A tyrosine on a helix, surrounded by methionines and other nonpolar side chains, marks this site on thioredoxin from Bacillaceae. The binder facing it is a nanobody.

Target sequence: MQQVTKEQLQQSNYFLYIYTPLCGTCNLAKSMLLKMEQMQKQELFLEMNASLHPEFMQTYQIESVPCLLIKKDGELVEKMYAFRDVANIYQHLIMHRPELFSFQ

Starting nanobody: ELQLVESGGGLVQAGGSLTVSCAASGFNFRIGFLGWSRQAPGKERELVAMITPTGGTLYADTVEGRFTISRDNAKNTLYLQMNSLKPEDTAMYYCVALVRRISSRRPDATSYWGQGTQVTVSG

Computed backbone of the complex, before any changes:
């Protein structure tokens, strides 16, 4: 999972994992996202340390961490704060981006 | 009507092996994201294994190396082979499917669960 670049934030589509250091629930959420990348054999997620991006947090009204931000076709379509399990997370991703998962 | 029916549960000695199966109908099985969850008495449900339409697999750390998920698209059947079973593996095992329903409004993805099959590991 890579730290997001300015160029990547300009893309029309991405999944952005937002966290802070020393956050236990963030560590659990990240482990689930890494397992999803392993299962798919591809990089899916970019990551952002919220403490280093206060303007981004304010602009997108990120209320807490961990947060998975879903951008589709230039639009913020979901801010996900609940990381129940991998199947639940997949359900949210497939709902917005079915083409990434061979889901029609 | 979408249906998921688990079978193959039972009582097995620690160190033994067991295969549970899930017969699926009412959706396009070939493109489904499929998995197994389990719930022991008094515990939260735990995702045990998952398999993608392209054959990618994921396992919980507690079962990795001992359990194998597989699918047979010709029979619309999902399997979980459980080896080196431990008393801690005792649980109700549920088949899970993530299924997209196409409607005249918008695409939607919903998770479906079977009724479960009980696995009990003694010793």
């Amino acid at each position: 999972m890579q730290q997001v670049t300015k160029e990547q934030l300009q893309q029309s589509n991405y999944f952005l994992y937002i966290y802070t250091p020393l956050c236990g629930t963030c560590n659990l959420a990240k482990s689930m996202l890494l397992k999803m990348e392993q299962m798919q054999k591809q990089e899916l997620f970019l990551e952002m340390n919220a403490s280093l991006h206060p303007e981004f947090m304010q602009t997108y009204q990120i209320e807490s961490v961990p947060c998975l931000l879903i951008k589709k076709d230039g639009e913020l379509v979901e801010k996900m704060y609940a990381f129940r399990d991998v199947a639940n997370i997949y359900q949210h991703l497939i709902m917005h981006r079915p083409e990434l998962f061979s889901f029609q | 009507e979408l249906q998921l029916v688990e079978s193959g549960g039972g009582l097995v000695q620690a160190g033994g092996s067991l295969t549970v199966s899930c017969a699926a109908s009412g959706f396009n099985f070939r493109i489904g994201f499929l998995g197994w969850s389990r719930q022991a008495p008094g515990k939260e449900r735990e995702l045990v294994a998952m398999i993608t339409p392209t054959g990618g697999t994921l396992y919980a750390d507690t079962v990795e190396g001992r359990f194998t998920i597989s699918r047979d698209n010709a029979k619309n059947t999902l399997y979980l082979q459980m080896n080196s079973l431990k008393p801690e593996d005792t649980a109700m095992y549920y088949c899970v499917a993530l299924v997209r329903r196409i409607s005249s409004r918008r695409p939607d993805a919903t998770s479906y669960w079977g009724q479960g099959t009980q696995v009990t590991v003694s010793g």

Residues are numbered sequentially along each chain, not by an antibody scheme. All structures and outcomes here are computed, and none comes from an experiment.

That tyrosine is target Y90, and nanobody residues F33 and M50 rest against it. CDR2 covers target K35, M39 and V86, while CDR3 reaches target Q91 and the tail residues F103 and Q104. From the framework, L47 meets target V86 and A87, and D61 forms a salt bridge with target K35.

Each variant is made from the best design so far and compared with it. Mutations are always in the nanobody, and they carry forward only when predicted binding improves.

## Variant 1: L58E, V99M, A109H

L58 in CDR2 lies against target K35, M39 and V86. In CDR3, V99 grazes target F103, and the A109 backbone hydrogen-bonds to target Q91. What do L58E, V99M and A109H do?

Prediction: Binding is greatly reduced, and no reliable pose emerges. A charge beside methionine and valine may be costly, though the other mutations could share the blame.

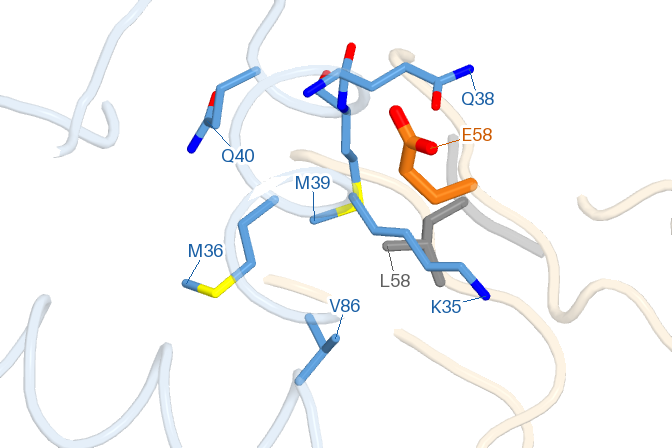
L58E overlaid on the earlier pose, with the old side chain gray, the new one orange, and target residues including K35, M39 and V86 blue. Only one of the repeated predictions is pictured each time, with dashes for its possible hydrogen bonds; the discussion ignores those that don't recur across predictions.

## Variant 2: T57E, L58I, Y59R

On either side of L58, T57 brushes target M39 and Y59 brushes target K35. How does CDR2 respond to T57E, L58I and Y59R?

Prediction: This is expected to be a much weaker binder. Its placement is uncertain, so the effect of the new charges cannot be separated from that of isoleucine's shape.

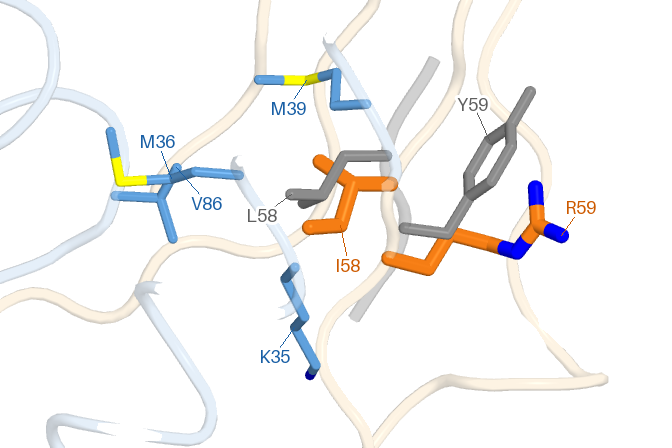
L58I and Y59R near target K35, M39 and V86.

## Variant 3: F33E, R100H

F33 in CDR1 nestles among target Y90, I94, F101 and F103. R100 in CDR3 lies along target F103 and Q104, hydrogen-bonding to the latter's backbone. What follows from F33E and R100H?

Prediction: Computed affinity falls steeply, with no dependable pose. Burying glutamate among aromatic rings probably strips away its water with little compensation, and losing the arginine may add to the cost.

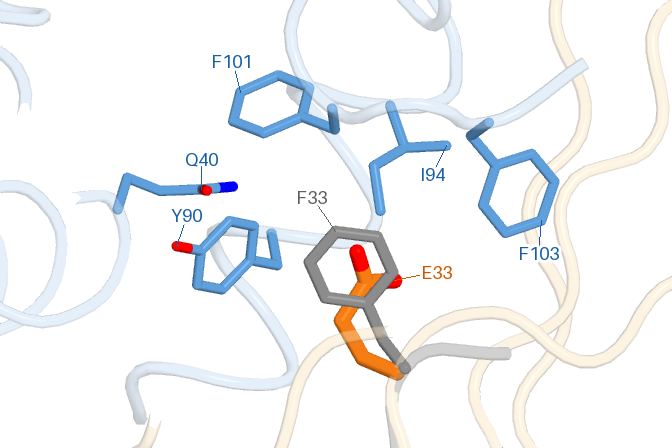
F33E overlaid on the earlier pose, by target Y90, I94, F101 and F103.

## Variant 4: F33V, L58Y

F33V shrinks the residue in that aromatic cluster, while L58Y enlarges the one on target K35, M39 and V86. Where does the balance fall?

Prediction: Binding is greatly improved, making this the best design so far. V33 retains target Y90 and F103, and Y58 keeps leucine's partners. Nanobody M50 gains target V86, and L98 gains target Y90. The smaller residue may let its neighbours settle closer while the tyrosine covers its patch more broadly. Both carry forward, with their separate contributions unknown.

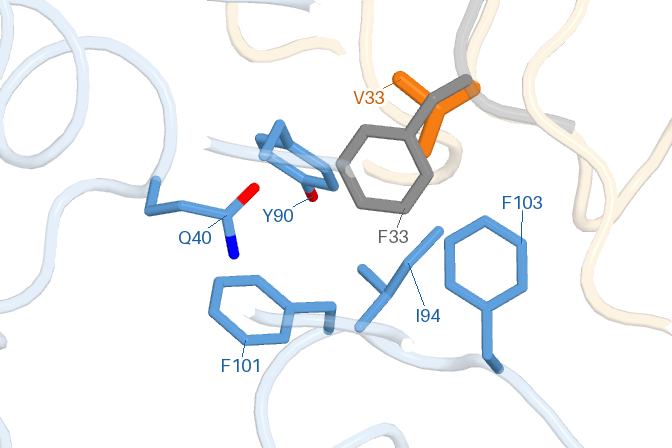
F33V facing target Y90, I94, F101 and F103.

## Variant 5: D108M, S111E

In CDR3, D108 only skims target M95, as S111 does target Q91. Do D108M and S111E matter?

Prediction: The pair is predicted to be damaging. M108 finds no lasting partner, and E111 merely grazes target A87, N88 and Q91. These faint contacts offer no clear explanation.

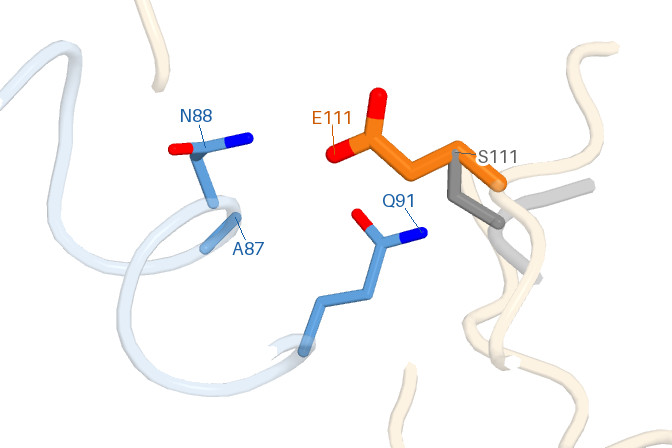
S111E beside target A87, N88 and Q91.

## Variant 6: T54S, Y58I

T54 in CDR2 has no regular partner, whereas Y58 covers target K35, M39 and V86. What happens with T54S and Y58I?

Prediction: Modelled affinity falls sharply. S54 stays free of the target, and I58 meets the same residues as tyrosine. The missing ring is the likelier cause, suggesting that having the same neighbours need not mean fitting them equally well.

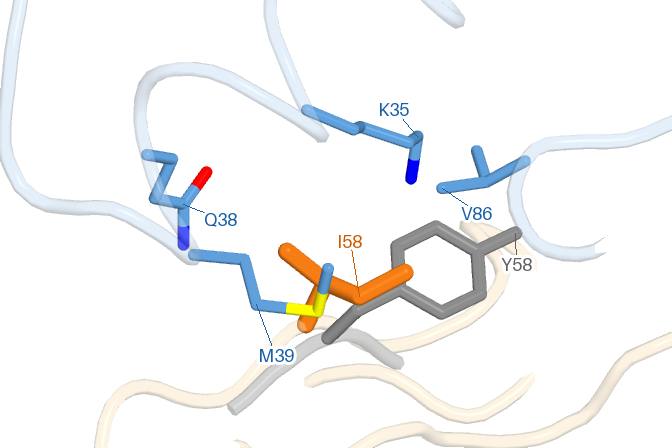
Y58I against target K35, M39 and V86.

## Variant 7: G56K, Y59R

G56 and Y59 in CDR2 lightly touch target M39 and K35, respectively. How do the positive charges of G56K and Y59R fare?

Prediction: A far weaker binder is expected, with no settled pose. Arginine might repel target K35, or the loop might need glycine's backbone freedom.

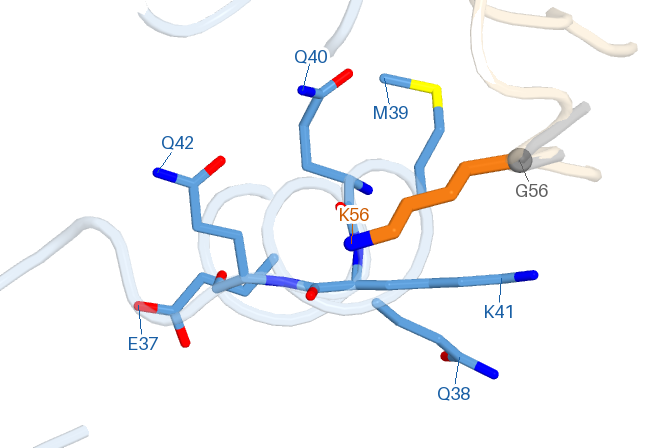
G56K overlaid on the earlier pose, near target Q38, M39, Q40 and K41.

## Variant 8: I31T, T52N, A109V

I31 in CDR1 skims target S102 and F103, and T52 in CDR2 rests on target M39. A109 touches target I94 and bonds through its backbone to target Q91. What comes of I31T, T52N and A109V?

Prediction: Computed affinity rises, and this becomes the best design so far. T31 meets target Q104. N52 stays on target M39 and hydrogen-bonds to its backbone and to target Q40. V109 keeps the backbone bond and fits against target Q91, I94, M95 and F103, although nanobody R100 loses a contact with target P98. The new hydrogen bonds and fuller nonpolar packing plausibly both help, and all three mutations carry forward.

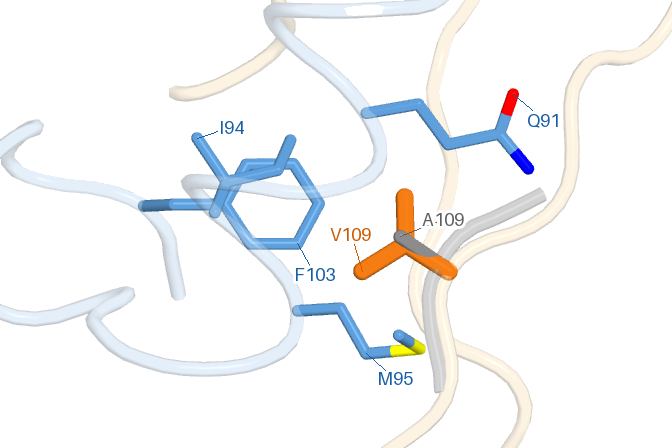
A109V among target Q91, I94, M95 and F103.

## Variant 9: Y58L, D108S

Y58 now lies on target K35 and V86, while D108 still grazes target M95. What if Y58L restores the original leucine, alongside D108S?

Prediction: Binding is strongly reduced in the model. L58 touches target K35 and M39 but misses V86. Nanobody T31 loses target Q104, and L47 loses target D85 and A87, hinting that tyrosine helps seat the wider interface.

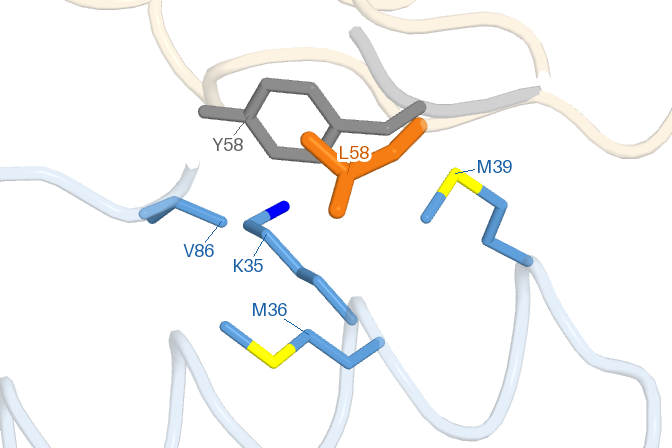
Y58L beside target K35, M39 and V86.

## Variant 10: Y58Q, V109L

Y58Q puts a flexible amide where the ring meets target K35 and V86. V109L lengthens the side chain lodged among target Q91, I94, M95 and F103. How does the complex respond?

Prediction: The variant is expected to be a weaker binder, and its pose changes. Q58 contacts target M39, Q40 and F103, hydrogen-bonding to Q40 and the M39 backbone. L109 retains only target M95. Leucine may be too long for valine's niche, though either mutation could drive the shift.

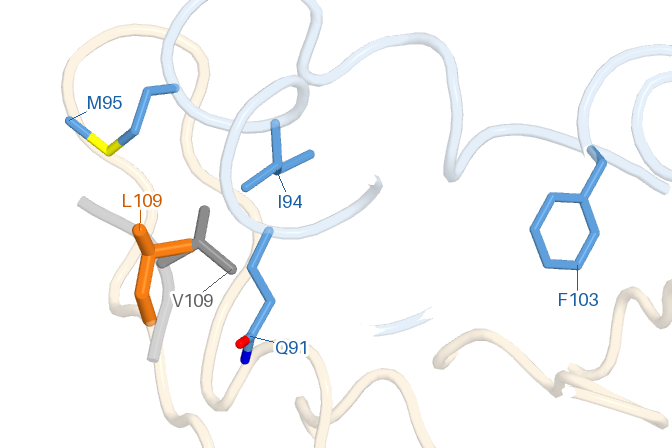
V109L with target Q91, I94, M95 and F103.

## Variant 11: N52F, G56L, S111N

N52 hydrogen-bonds to target M39 and Q40, while G56 and S111 just reach target M39 and Q91, respectively. What is the effect of N52F, G56L and S111N?

Prediction: The set is predicted to be very damaging. F52 leans on target M39 and Y90 without those hydrogen bonds, and L56 and N111 remain peripheral. Nanobody V33 loses target Y90, and M50 loses target M39 and V86, so the new ring may be crowding its neighbours.

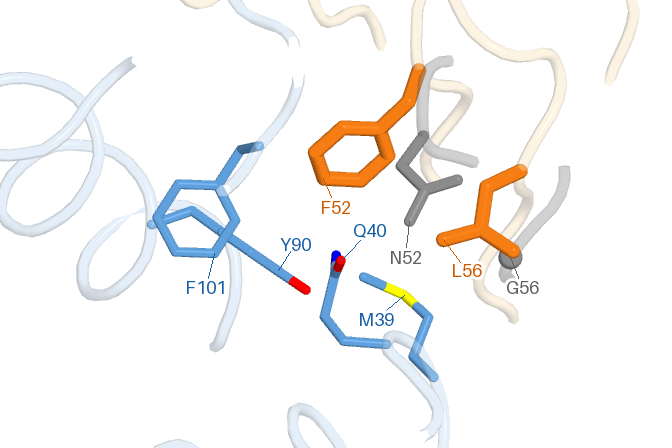
N52F and G56L near target M39, Q40 and Y90.

## Variant 12: N52G, L98R

L98 in CDR3 presses against target Y90, Q91 and I94. What if L98R adds a charge there while N52G removes the amide bonded to target M39 and Q40?

Prediction: Modelled affinity falls a long way, and no trustworthy pose remains. Lost hydrogen bonds and a buried charge are both plausible causes.

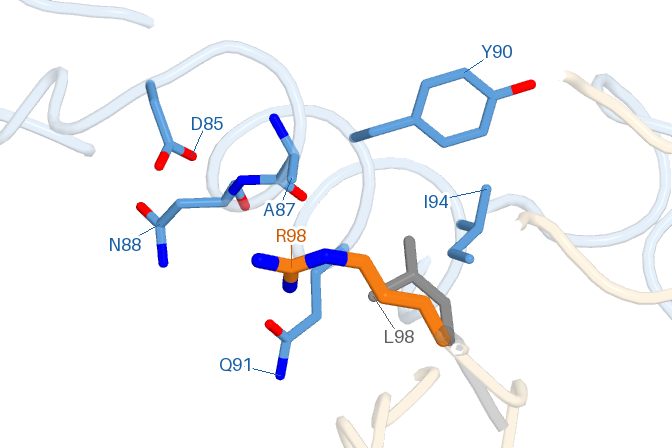
L98R overlaid on the earlier pose, by target Y90, Q91 and I94.

## Variant 13: V33N, Y58D, R100Y

V33 sits on target Y90, Y58 on target K35 and V86, and R100 on target F103. Where do V33N, Y58D and R100Y lead?

Prediction: They lead to much weaker predicted binding and an unresolved pose. Aspartate could in principle pair with target K35, but small polar groups are probably poor cover for target V86 and Y90.

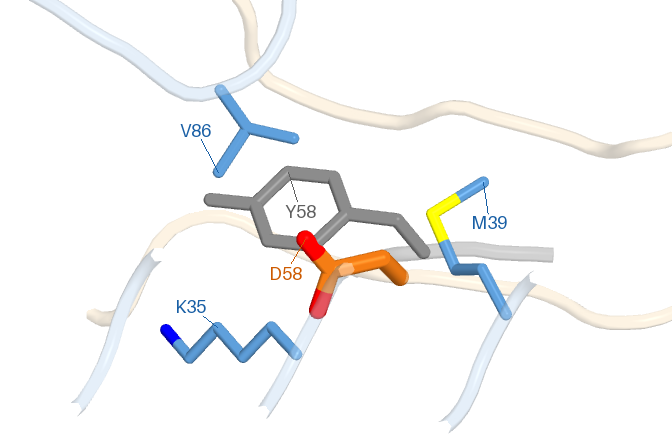
Y58D near target K35, M39 and V86.

## Variant 14: N28T, L98I, T110N

N28 in CDR1 makes no persistent contact, L98 meets target Y90, Q91 and I94, and T110 in CDR3 brushes target Q91. What do N28T, L98I and T110N change?

Prediction: Computed binding is essentially unchanged. I98 rests on target A87 and Q91, while T28 and N110 stay marginal. Nanobody N52 and S111 gain hydrogen bonds to target Y90 and Q91, respectively, and R100 regains target P98, but V109 loses target F103. Gains and losses may cancel, and the mutations are not kept.

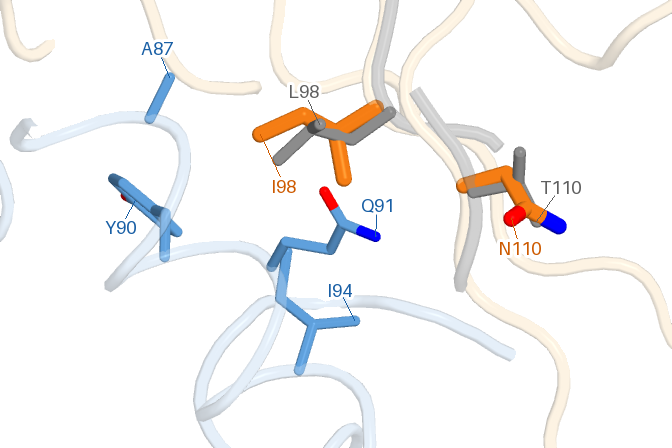
L98I and T110N beside target A87, Y90, Q91 and I94.

## Variant 15: Y59W, L98F

The Y59 backbone now hydrogen-bonds to target K35, and L98 lies along the target helix bearing Y90. How do the larger side chains of Y59W and L98F fare?

Prediction: This should be a much weaker binder, according to the model. W59 loses the hydrogen bond and only grazes target K35, while F98 contacts target A87 and Q91. Nanobody L47 loses target D85, and M50 loses target V86. The tolerated I98 has the same partners as F98, so ring bulk or the lost bond is a likelier cause than the change of partners.

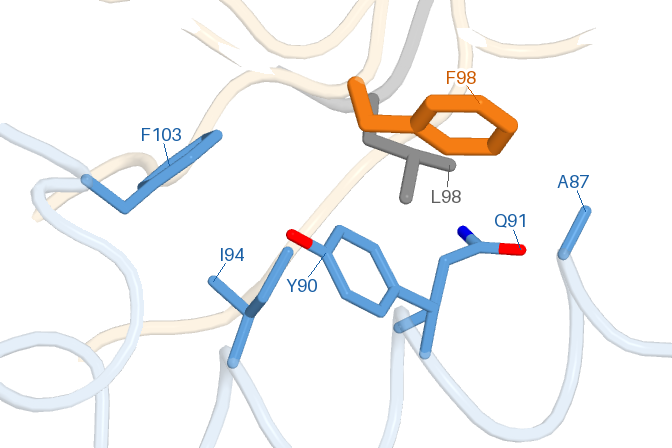
L98F by target A87, Y90, Q91 and I94.

## Variant 16: T57F, L98H, P107A

T57 and P107 make glancing contact with target M39 and M95, respectively, while L98 sits against target Y90, Q91 and I94. What about T57F, L98H and P107A?

Prediction: Heavy damage to binding is predicted, and the nanobody cannot be placed reliably. A polar ring may suit position 98 poorly, and removing proline may loosen CDR3.

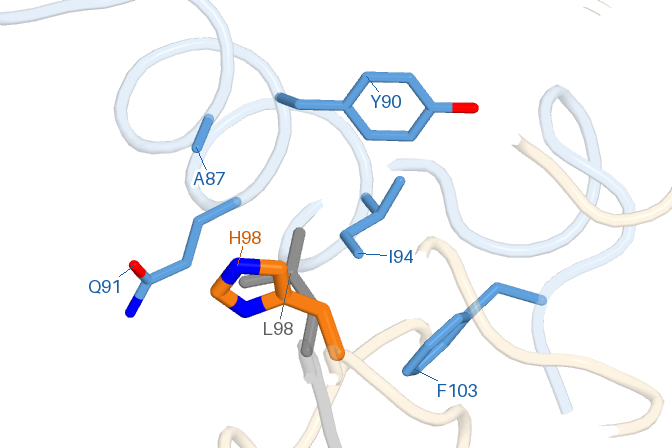
L98H overlaid on the earlier pose, near target Y90, Q91 and I94.

## Variant 17: L98V, T110N, S111V

L98V shortens the side chain on target Y90, Q91 and I94, while T110N and S111V alter residues that skim target Q91. Which way does predicted affinity move?

Prediction: It hardly moves, so the mutations are tolerated but not retained. V98 contacts target A87, Y90 and Q91, V111 settles on target Q91, and R100 gains target I94 and P98. These gains may offset the contacts that T31, M50 and V109 lose with target Q104, Y90 and F103, respectively.

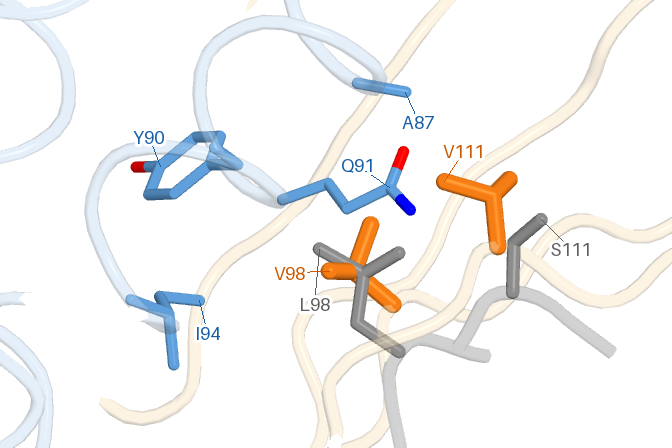
L98V and S111V against target A87, Y90, Q91 and I94.

## Variant 18: Y58L, S111E

With Y58 on target K35 and V86, and S111 at the edge of target Q91, what results from pairing Y58L with S111E?

Prediction: Computed affinity drops substantially. L58 contacts target K35, M39 and V86, and E111 forms a salt bridge with target R84, while T31 and V109 lose target Q104 and F103, respectively. The bridge apparently cannot make up for the tyrosine, and glutamate may carry its own cost.

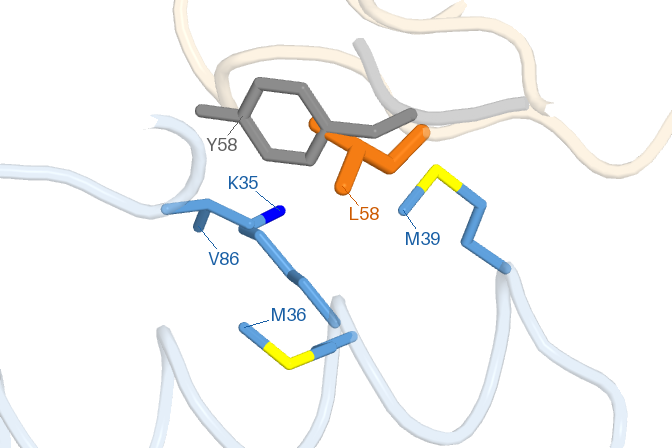
Y58L with target K35, M36, M39 and V86.

## Variant 19: T31D, P53G, T110I

T31 rests on target Q104, P53 in CDR2 brushes target F101 and S102, and T110 grazes target Q91. What do T31D, P53G and T110I bring?

Prediction: Modelled binding stays about level, and the best design so far stands. D31 only skims target F103 and Q104, G53 has no stable partner, and I110 remains at the fringe of target Q91. These rim contacts seem to contribute little.

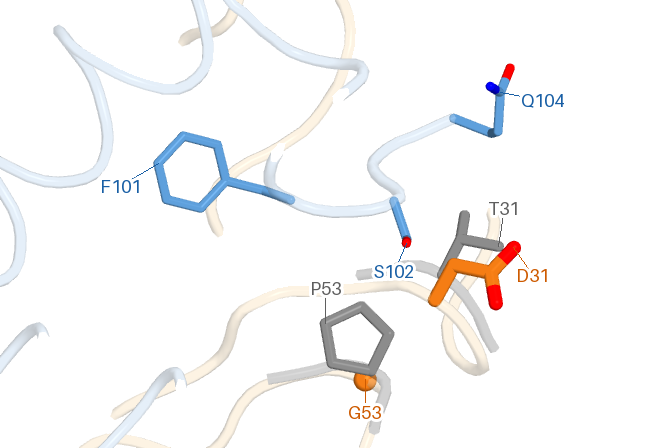
T31D and P53G near target F101, S102 and Q104.

## What this target wants

The best design overall is variant 8, which carries I31T, F33V, T52N, L58Y and A109V. It is predicted to bind far better than the starting nanobody, with a confidently modelled interface.

Final sequence: ELQLVESGGGLVQAGGSLTVSCAASGFNFRTGVLGWSRQAPGKERELVAMINPTGGTYYADTVEGRFTISRDNAKNTLYLQMNSLKPEDTAMYYCVALVRRISSRRPDVTSYWGQGTQVTVSG

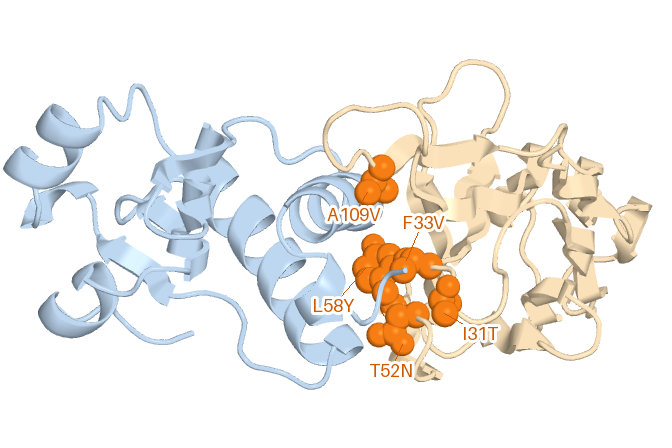
The final complex, with the target pale blue, the nanobody pale orange, and side chains that differ from the start as orange spheres.

Because the mutations come in groups, each position's preference is an inference. The predictions most consistently favor tyrosine at nanobody position 58, over target K35 and V86, since every variant that replaces it fares worse. Along the target helix bearing Y90, Q91, I94 and M95, they favor compact aliphatic side chains: valine at 33 and 109, and leucine, isoleucine or valine at 98. At 52 they favor asparagine, whose amide can hydrogen-bond to target Q40 and the M39 backbone.

Nanobody L47 and M50 complete the nonpolar surface and D61 pairs with target K35, though no variant tests these positions. The Y59 backbone also holds target K35, and R100 lies on target F103. Nanobody positions 28, 31, 53 and 110 appear more forgiving.

The predictions argue against charged or polar replacements at 33 and 98, acidic or aliphatic residues at 58, and rings at 52 or 98. Variants that replace G56 or Y59 also fare poorly. Overall, they favor a closely fitted nonpolar centre with hydrogen bonds around its edge.